A phenylalanine on a loop of the target, probable small nuclear ribonucleoprotein G, sits at the centre of this site, between a proline and a methionine. The binder, an antibody Fv, gathers both of its chains around this hydrophobic patch.

Target sequence: MSKAHPPEVKKYMDKRMMLKLNGGRAVTGILRGFDPFMNVVLDDTVEECKDNTKNNIGMVVIRGNSIVMVEALDRV

Starting design: VH: EVQLVQSGAEVKKPGASVKVSCKASGYTFIKYVIHWVRQAPGQGLEWIGGIGPAQGLRIYRRKFQGRVTMTADTSTSTVYMELSSLRSEDTAVYYCARGRDAYLDYWGQGTLVTVSS VL: DVQVTQSPSSLSASVGDRVTITCRSSQSVKSLLYKNPLSWYLHKPGKAPQLLIYEASNRASGVPDRFSGSGSGTDFTLTISSLQPEDFATYYCMQVSGDSGTFGQGTKVEIK

Structure prediction before any mutation:
């Protein structure tokens, strides 16, 4: 058995999360939905570009297979 | 070619736990969710849950919440499903399957788990 | 919870017959990314299930064109235009809704 397990996706509902995506991109937003294939809907989403500029991109869908890492920014 | 190869059959007593492995090859392991589906004798297919190997996130069907744990080892491209507090109705063939978009495109050969007193 | 019901539960048919199987969900089938997240699988005893149709109507790679899928919302159909000997099997639909996947109870297609 490996180390401690990360939380179930549903524990992140309505919490602000940071998602690290393929290609070194990152977004933060509030989790509003997910499906069994780890596709998620984020609201109030901010994209952090490589040059440290931040873009507000609203409500977006992130494909599950683009997500490299997940971090809760709110208490879960 | 995509392959999912599962561990061999298991015989367990009620109250025990079982851990089934699923080794993936032929594709980029961390890019796809791995799902677990079972079929009890004379019954249909039943989805148990899934794990995203890259991020370690899991989604479990409510019925299995608290009894199932899914883990992944990216160094061996292997996913594990552990089911605890086994009952006779957990006797089934357990399949792992690769999730793509919203469907299951490649399946493992199945692992028979028999729970008997 | 979403309920998925297949009809019929079983049927007997001859080689060459046209076979139609329906799949109905208790709620409209929607996903975050896909308008029709319903798929069809073939399952024979002792073998792994095999994907036939994804997103309601797209044939998976290597699936013969006698298999077709249609439908949207709550009602979906799998059609086998001319049944072959290798098509005698149990067929399952699976739908994705919210945070879960749900299989229909299955339709066993038997040789008459």
């Amino acid at each position: 058995m490996s180390k401690a397990h990360p939380p179930e996706v549903k524990k992140y509902m309505d919490k602000r999360m940071m998602l690290k995506l393929n290609g070194g991109r990152a977004v933060t937003g509030i989790l509003r939905g997910f499906d069994p294939f780890m596709n998620v809907v984020l609201d109030d989403t901010v994209e952090e570009c490589k040059d440290n500029t931040k873009n507000n991109i609203g409500m977006v869908v992130i494909r599950g297979n683009s997500i490299v890492m997940v971090e809760a920014l709110d208490r879960v | 070619e995509v392959q999912l190869v599962q561990s061999g059959a298991e015989v367990k007593k009620p109250g025990a736990s079982v851990k089934v492995s699923c080794k993936a090859s032929g594709y980029t392991f961390i890019k796809y969710v791995i799902h677990w589906v079972r079929q009890a004798p004379g019954q249909g297919l039943e989805w148990i849950g899934g794990i995203g190997p890259a991020q370690g996130l899991r989604i479990y069907r409510r019925k299995f919440q608290g009894r199932v744990t899914m883990t992944a080892d990216t160094s061996t491209s292997t996913v594990y499903m552990e089911l605890s507090s086994l009952r006779s109705e957990d006797t089934a063939v357990y399949y792992c399957a690769r999730g793509r978009d919203a469907y299951l495109d490649y399946w493992g050969q199945g692992t028979l788990v028999t729970v008997s007193s | 919870d979403v309920q998925v019901t297949q009809s019929p539960s079983s049927l007997s048919a001859s080689v060459g017959d046209r076979v139609t199987i329906t799949c109905r969900s208790s709620q409209s089938v929607k996903s975050l990314l896909y308008k029709n997240p319903l798929s069809w699988y073939l399952h024979k005893p002792g073998k792994a299930p095999q994907l036939l149709i994804y997103e309601a109507s797209n044939r998976a790679s290597g699936v013969p064109d006698r298999f077709s899928g249609s439908g949207s919302g709550t009602d979906f159909t799998l059609t086998i235009s001319s049944l072959q000997p290798e098509d005698f099997a149990t067929y399952y639909c699976m739908q994705v809704s919210g945070d879960s996947g749900t299989f229909g109870q299955g339709t066993k297609v038997e040789i008459k």

Every structure and binding outcome here is computed from a predicted complex, not measured. Numbering runs sequentially along each chain. Binder residues are marked heavy or light, and all others belong to the target.

At the start, heavy Val33, His35, Ala102 and Leu104 and light Val96 surround that phenylalanine, target Phe37. CDR-H2 lies along the target's N-terminal segment, while heavy Asp101 pairs with target Arg63.

## Step 1: heavy 52, light 99

Heavy G52Y with light D99G ranks lower than the starting design. Heavy Gly52 in CDR-H2 grazes target Met38, and light Asp99 in CDR-L3 rests against target Phe34. The variant has no reliable pose, so crowding by the tyrosine and loss of the aspartate's contact are only possible causes.

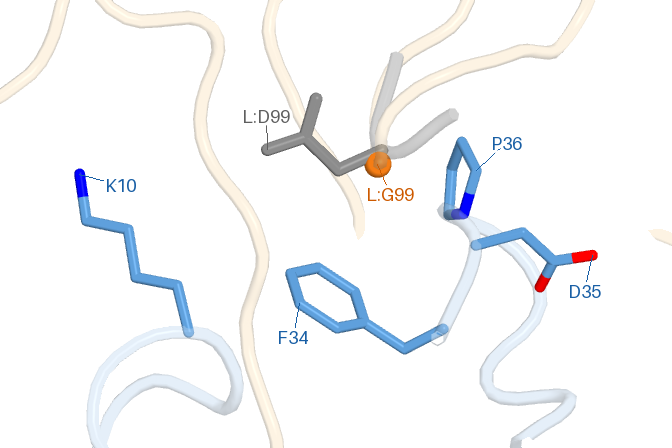
Light D99G is shown near Phe34, Asp35 and Pro36, with the old side chain in gray, the new in orange and target residues in blue. Only one of the repeated predictions is pictured each time, with dashes for its possible hydrogen bonds; a bond that most other predictions lack is treated as absent in the text.

## Step 2: heavy 58 and 59

Predicted binding is weaker with heavy R58I and I59Y. In CDR-H2, heavy Arg58 hydrogen-bonds to target His5 and the backbones of Pro6 and Val9, while heavy Ile59 nestles among target Val9, Phe34, Pro36 and Met38. Tyrosine may be too large for that hollow, but the new contacts are uncertain.

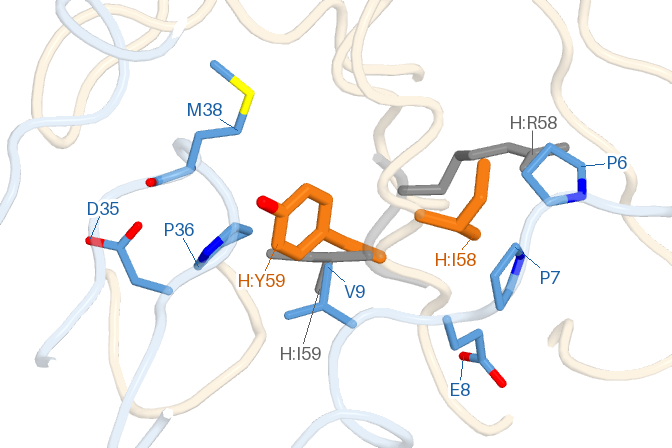
Heavy R58I and I59Y appear with target Pro6, Val9, Pro36 and Met38.

## Step 3: light 31 and 32

Light S31I and L32Y leave the ranking about the same and are not kept. In CDR-L1, light 31 loses a faint touch on target Asp35. Light Leu32 lies against target Phe34, Asn39, Val40 and Val41, whereas the tyrosine only skims Val41 and Val61. New packing and a backbone hydrogen bond between heavy Arg58 and target Pro7 may offset the loss.

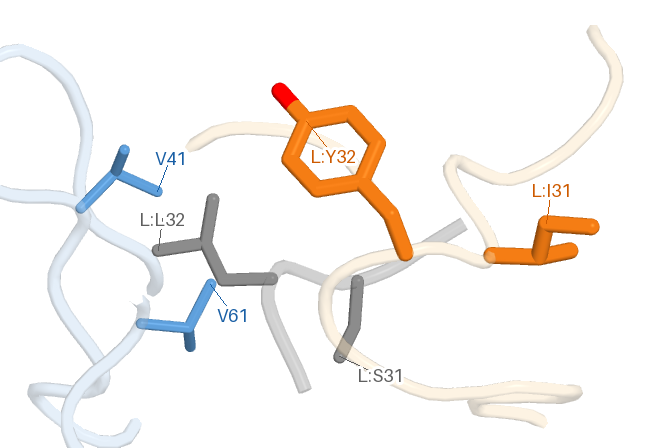
Light S31I and L32Y are drawn with target Val41 and Val61, the old binder laid onto the new pose.

## Step 4: heavy 51, light 33

With heavy I51L and light L33R, predicted binding is essentially unchanged, and the start remains the running best. Either side chain at heavy 51 just brushes target Met38. Light Leu33 contacts target Asn39, Val61 and Arg63; the arginine keeps only Arg63, bringing two positive charges together. The contacts do not explain why this is tolerated.

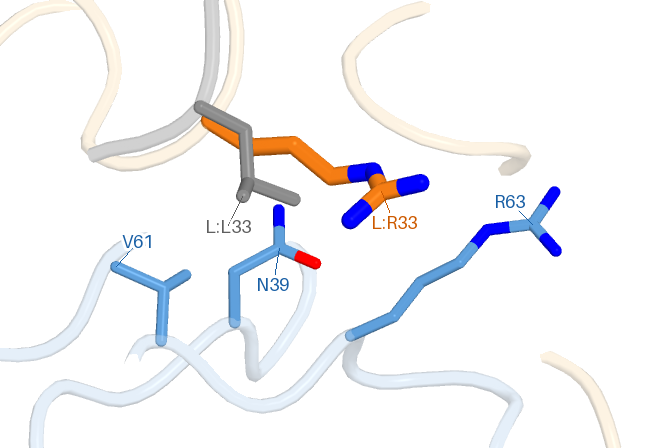
Light L33R is shown beside target Asn39, Val61 and Arg63.

## Step 5: heavy 59 and 99

The pairing of heavy I59R and G99W is expected to reduce affinity. The first puts a charge where isoleucine meets hydrophobic side chains, and the second puts a large ring where a CDR-H3 glycine grazes target Phe37. Either could disturb the fit, and no dependable pose emerges to tell them apart.

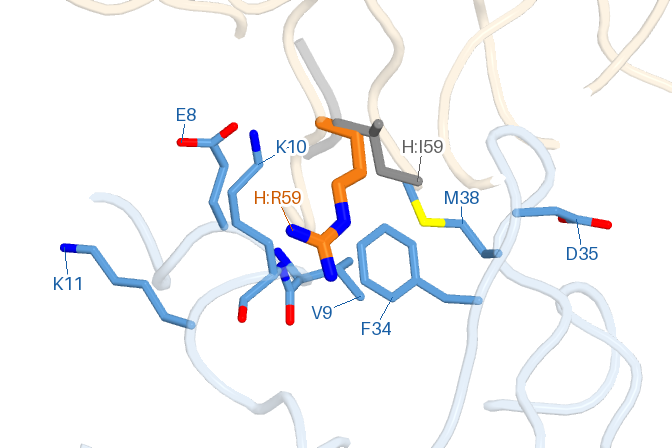
Heavy I59R is overlaid on the earlier pose near target Val9, Phe34 and Met38.

## Step 6: heavy 52 and 102

The variant with heavy G52Y and A102M is expected to be a weaker binder. Heavy Ala102 in CDR-H3 sits against target Phe37, but the replacements cannot be placed with confidence. Both variants with heavy Tyr52 lose ground, which suggests limited room near target Met38, though neither isolates that edit.

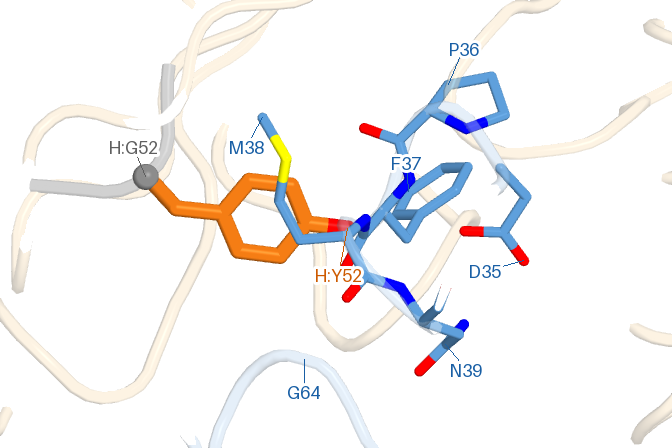
Heavy G52Y is laid onto the earlier pose beside target Phe37, Met38 and Gly64.

## Step 7: heavy 103, light 32 and 99

Together, heavy Y103F, light L32G and light D99L rank lower. Heavy Tyr103 has only a marginal contact with target Phe37, while both light residues lean on target Phe34. Glycine removes the leucine's packing surface and may loosen CDR-L1, although the variant's pose is too uncertain to confirm this.

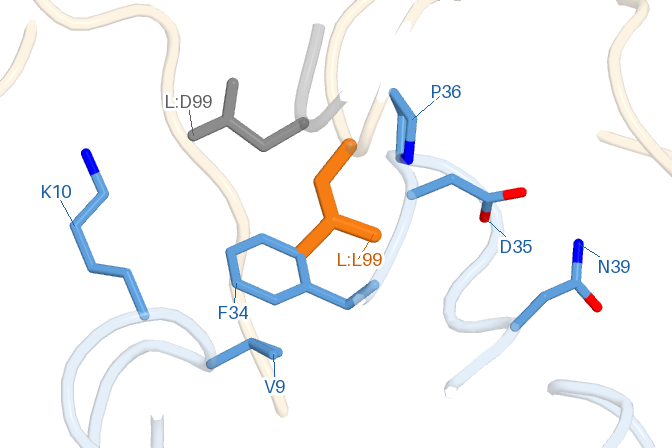
Light D99L is superimposed on the earlier pose with target Phe34, Asp35 and Pro36.

## Step 8: heavy 50 and 101

Heavy G50D plus D101Q is predicted to diminish binding. Neutral glutamine cannot keep the salt bridge to target Arg63, and aspartate brings a charge to a CDR-H2 position at the edge of target Met38. Both are plausible costs, with no trustworthy pose to check them against.

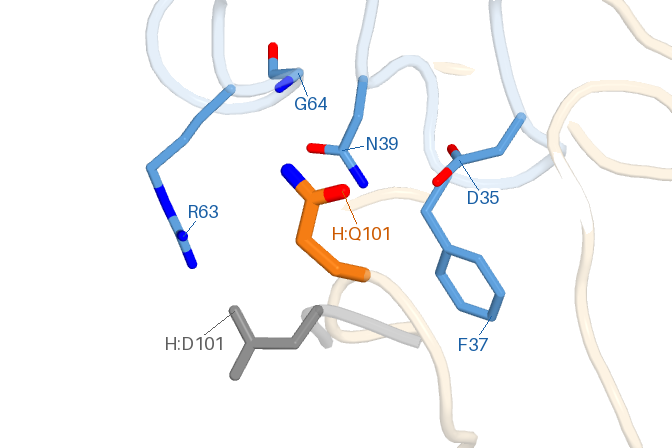
Heavy D101Q is set on the earlier pose near target Phe37, Asn39 and Arg63.

## Step 9: heavy 31, light 99

Heavy K31H and light D99W rank lower than the start, which is still the running best. Heavy Lys31 in CDR-H1 only just reaches target Asn22 and Asn65. Tryptophan may not fit where light Asp99 meets target Phe34, but the modelled complex is too unsure to assign a cause.

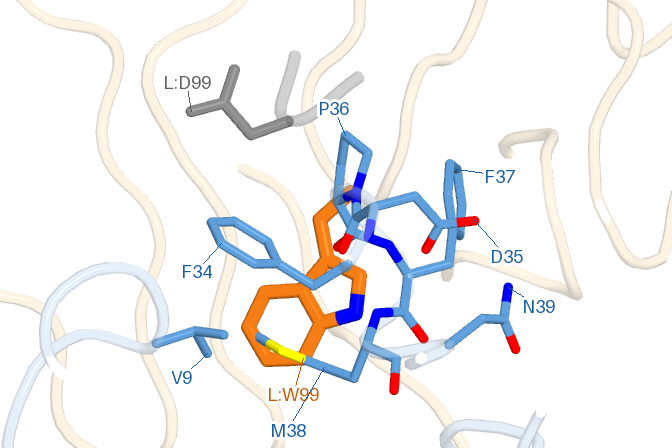
Light D99W is overlaid on the earlier pose by target Phe34, Asp35 and Pro36.

## Step 10: heavy 53, 100 and 102

Heavy P53T, R100G and A102Y are predicted to boost binding, and all three enter the running best. Like the alanine, heavy Tyr102 contacts target Phe37, but it also lies against Asp35 and hydrogen-bonds to Asp35 and Asn39. A ring with a hydroxyl suits this mixed aromatic and polar surface. It is the likeliest contributor, though not isolated, since heavy 53 still makes no steady contact and heavy 100 still only grazes Phe37. Nearby, light Leu33 takes over target Phe34 and Val41 from light Leu32 and adds target Val40.

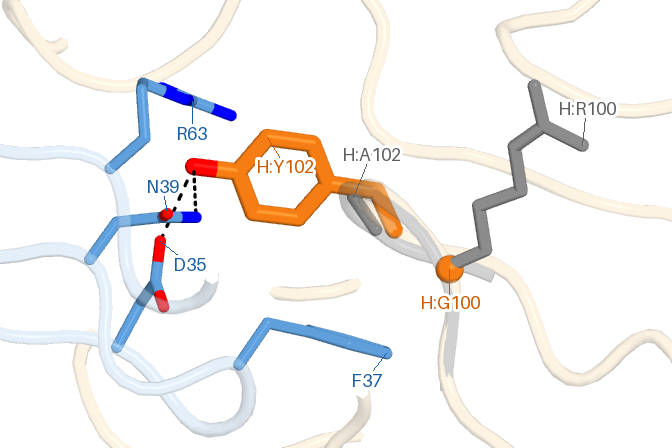
Heavy A102Y and R100G appear with target Asp35, Phe37, Asn39 and Arg63.

## Step 11: heavy 102, light 99

Predicted binding is far weaker with heavy Y102Q and light D99L, so neither is kept. Glutamine can form hydrogen bonds but lacks the ring that rests on target Asp35 and Phe37. That loss may matter, yet no reliable pose results, and the edit beside target Phe34 could share the blame.

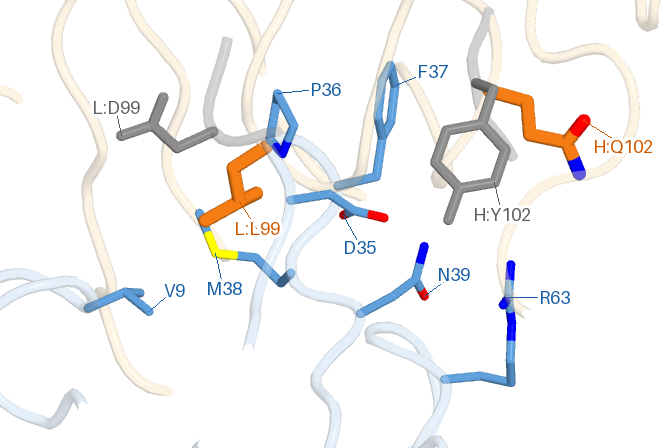
Heavy Y102Q and light D99L are laid onto the earlier pose with target Asp35, Pro36, Phe37 and Asn39.

## Step 12: heavy 100, light 101

The design with heavy G100M and light G101V ranks far higher and becomes the running best. The two glycines barely reach target Phe37 and Pro36, respectively. Now heavy Met100 settles against target Asn65, and light Val101 in CDR-L3 against target Pro36. Filling spare space probably helps, though the share of each edit is unknown. Light Leu32 also gains target Phe34, Asp35 and Asn39 as light Leu33 releases target Phe34, Asp35 and Val40.

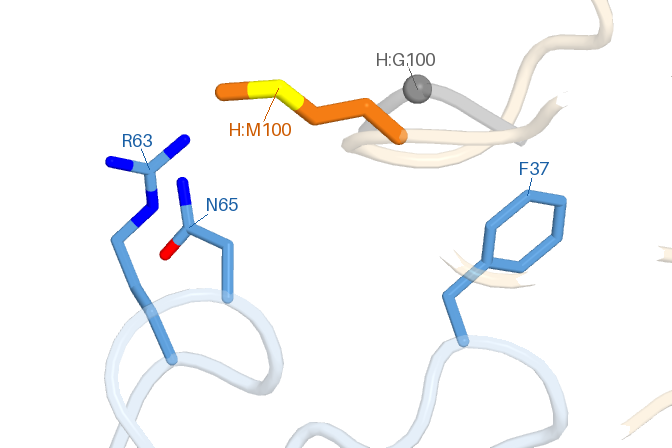
Heavy G100M is shown with target Phe37, Arg63 and Asn65.

## Step 13: heavy 53 and 58

Heavy T53P and R58A are expected to enhance affinity, and both are carried forward. Heavy 53 returns to proline, still without steady contact. Heavy Ala58 gives up the hydrogen bond to target Pro6 but pairs backbone to backbone with Pro7 as well as Val9, which requires no long side chain.

Heavy Gln55 gains target Met38 and a hydrogen bond to the Gly64 backbone, and heavy Leu57 trades target Val70 for Pro7. A better seated CDR-H2 may outweigh the hydrogen bond lost between heavy Tyr102 and target Asn39.

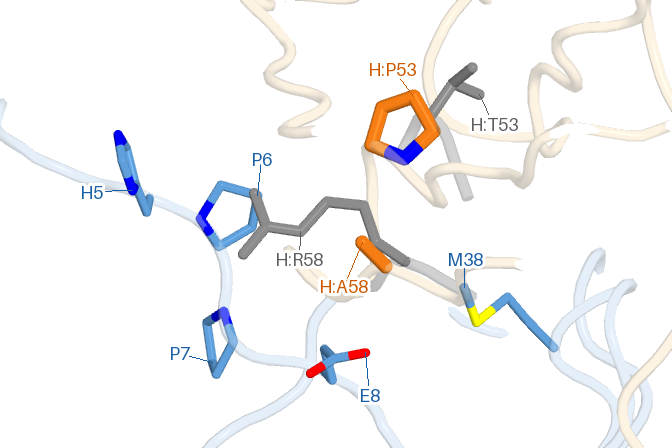
Heavy R58A and T53P are drawn with target His5, Pro6, Pro7 and Met38.

## Step 14: heavy 54 and 55

With heavy A54K and Q55L, the design is expected to be a far weaker binder and is set aside. Heavy Ala54 fits against target Val68, which the lysine hardly meets. The leucine keeps target Ile67 and Val70 and adds Met69, but loses Met38 and the Gly64 hydrogen bond. Heavy Leu57 also leaves target Met38, suggesting a poorer hold on the central patch.

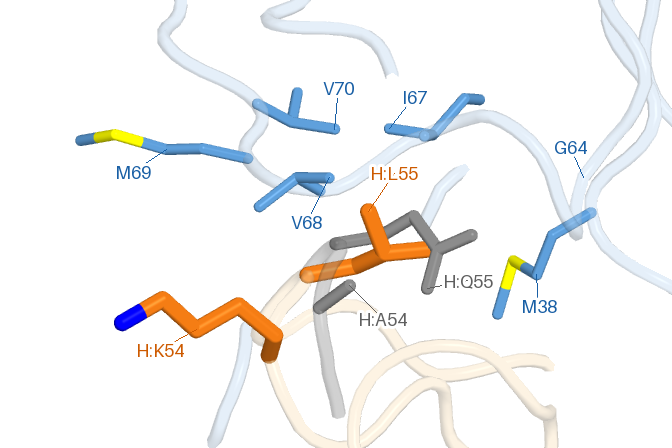
Heavy A54K and Q55L appear among target Met38, Gly64, Val68 and Val70.

## Step 15: heavy 31, 55 and 101

Heavy K31E, Q55L and D101Y rank far lower than the running best. Heavy Glu31 gains a hydrogen bond to target Asn22, heavy Thr69 meets target Pro6, and light Lys35 no longer sits near the like charge of target Arg63. These apparent gains seem outweighed: heavy Leu55 retains only target Val70, heavy Leu57 again loses target Met38, and heavy Tyr101 offers target Arg63 a hydrogen bond in place of a salt bridge.

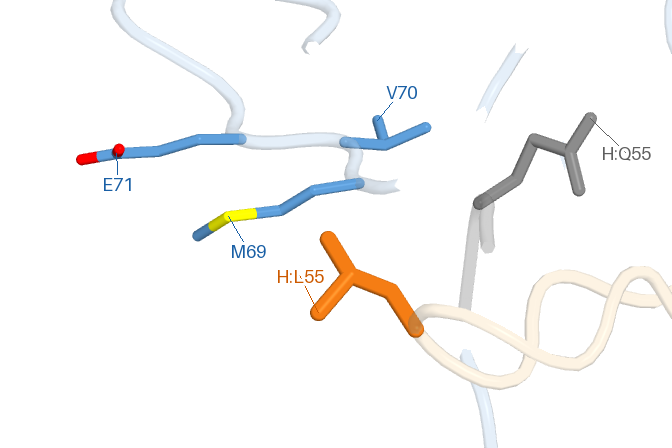
Heavy Q55L is shown with target Met69, Val70 and Glu71, the old binder laid onto the new pose.

## What the predictions favor

The best design overall comes from step 13. It ranks far higher than the start, has a confidently predicted interface, and carries heavy R58A, R100M and A102Y with light G101V.

Final design: VH: EVQLVQSGAEVKKPGASVKVSCKASGYTFIKYVIHWVRQAPGQGLEWIGGIGPAQGLAIYRRKFQGRVTMTADTSTSTVYMELSSLRSEDTAVYYCARGMDYYLDYWGQGTLVTVSS VL: DVQVTQSPSSLSASVGDRVTITCRSSQSVKSLLYKNPLSWYLHKPGKAPQLLIYEASNRASGVPDRFSGSGSGTDFTLTISSLQPEDFATYYCMQVSGDSVTFGQGTKVEIK

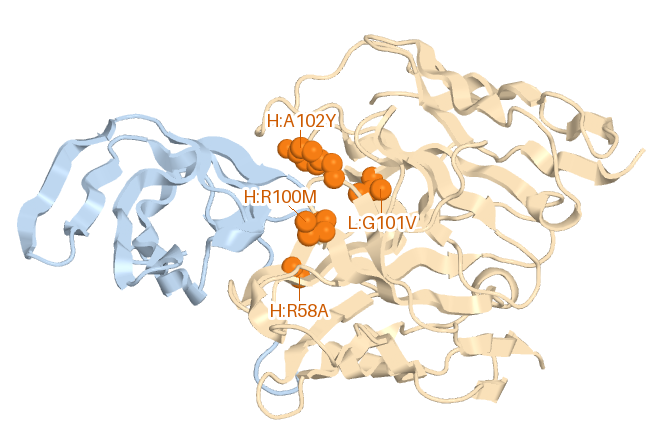
The whole final complex shows the target in pale blue and the binder in pale orange, with side chains that differ from the start as orange spheres.

The predictions favor close packing around target Pro36, Phe37 and Met38, supplied by heavy Val33, His35, Trp47, Leu57, Ile59 and Leu104 and by light Val96 and Val101. They also favor tyrosine at heavy 102, bridging target Phe37 and Asp35, and methionine at heavy 100. At the rim, the preferred design has small side chains at heavy 54 and 58, glutamine at heavy 55 for the target Gly64 backbone, and an acid at heavy 101 for target Arg63.

The predictions argue against bulk or charge at heavy glycines 50, 52 and 99, against tyrosine or arginine at heavy 59, and against leucine at heavy 55. Every variant that replaces light Asp99 also ranks lower, whereas light 31 to 33 tolerate some change. Because all edits come in groups, these preferences are inferences, but together they favor a filled hydrophobic centre with its polar anchors left in place.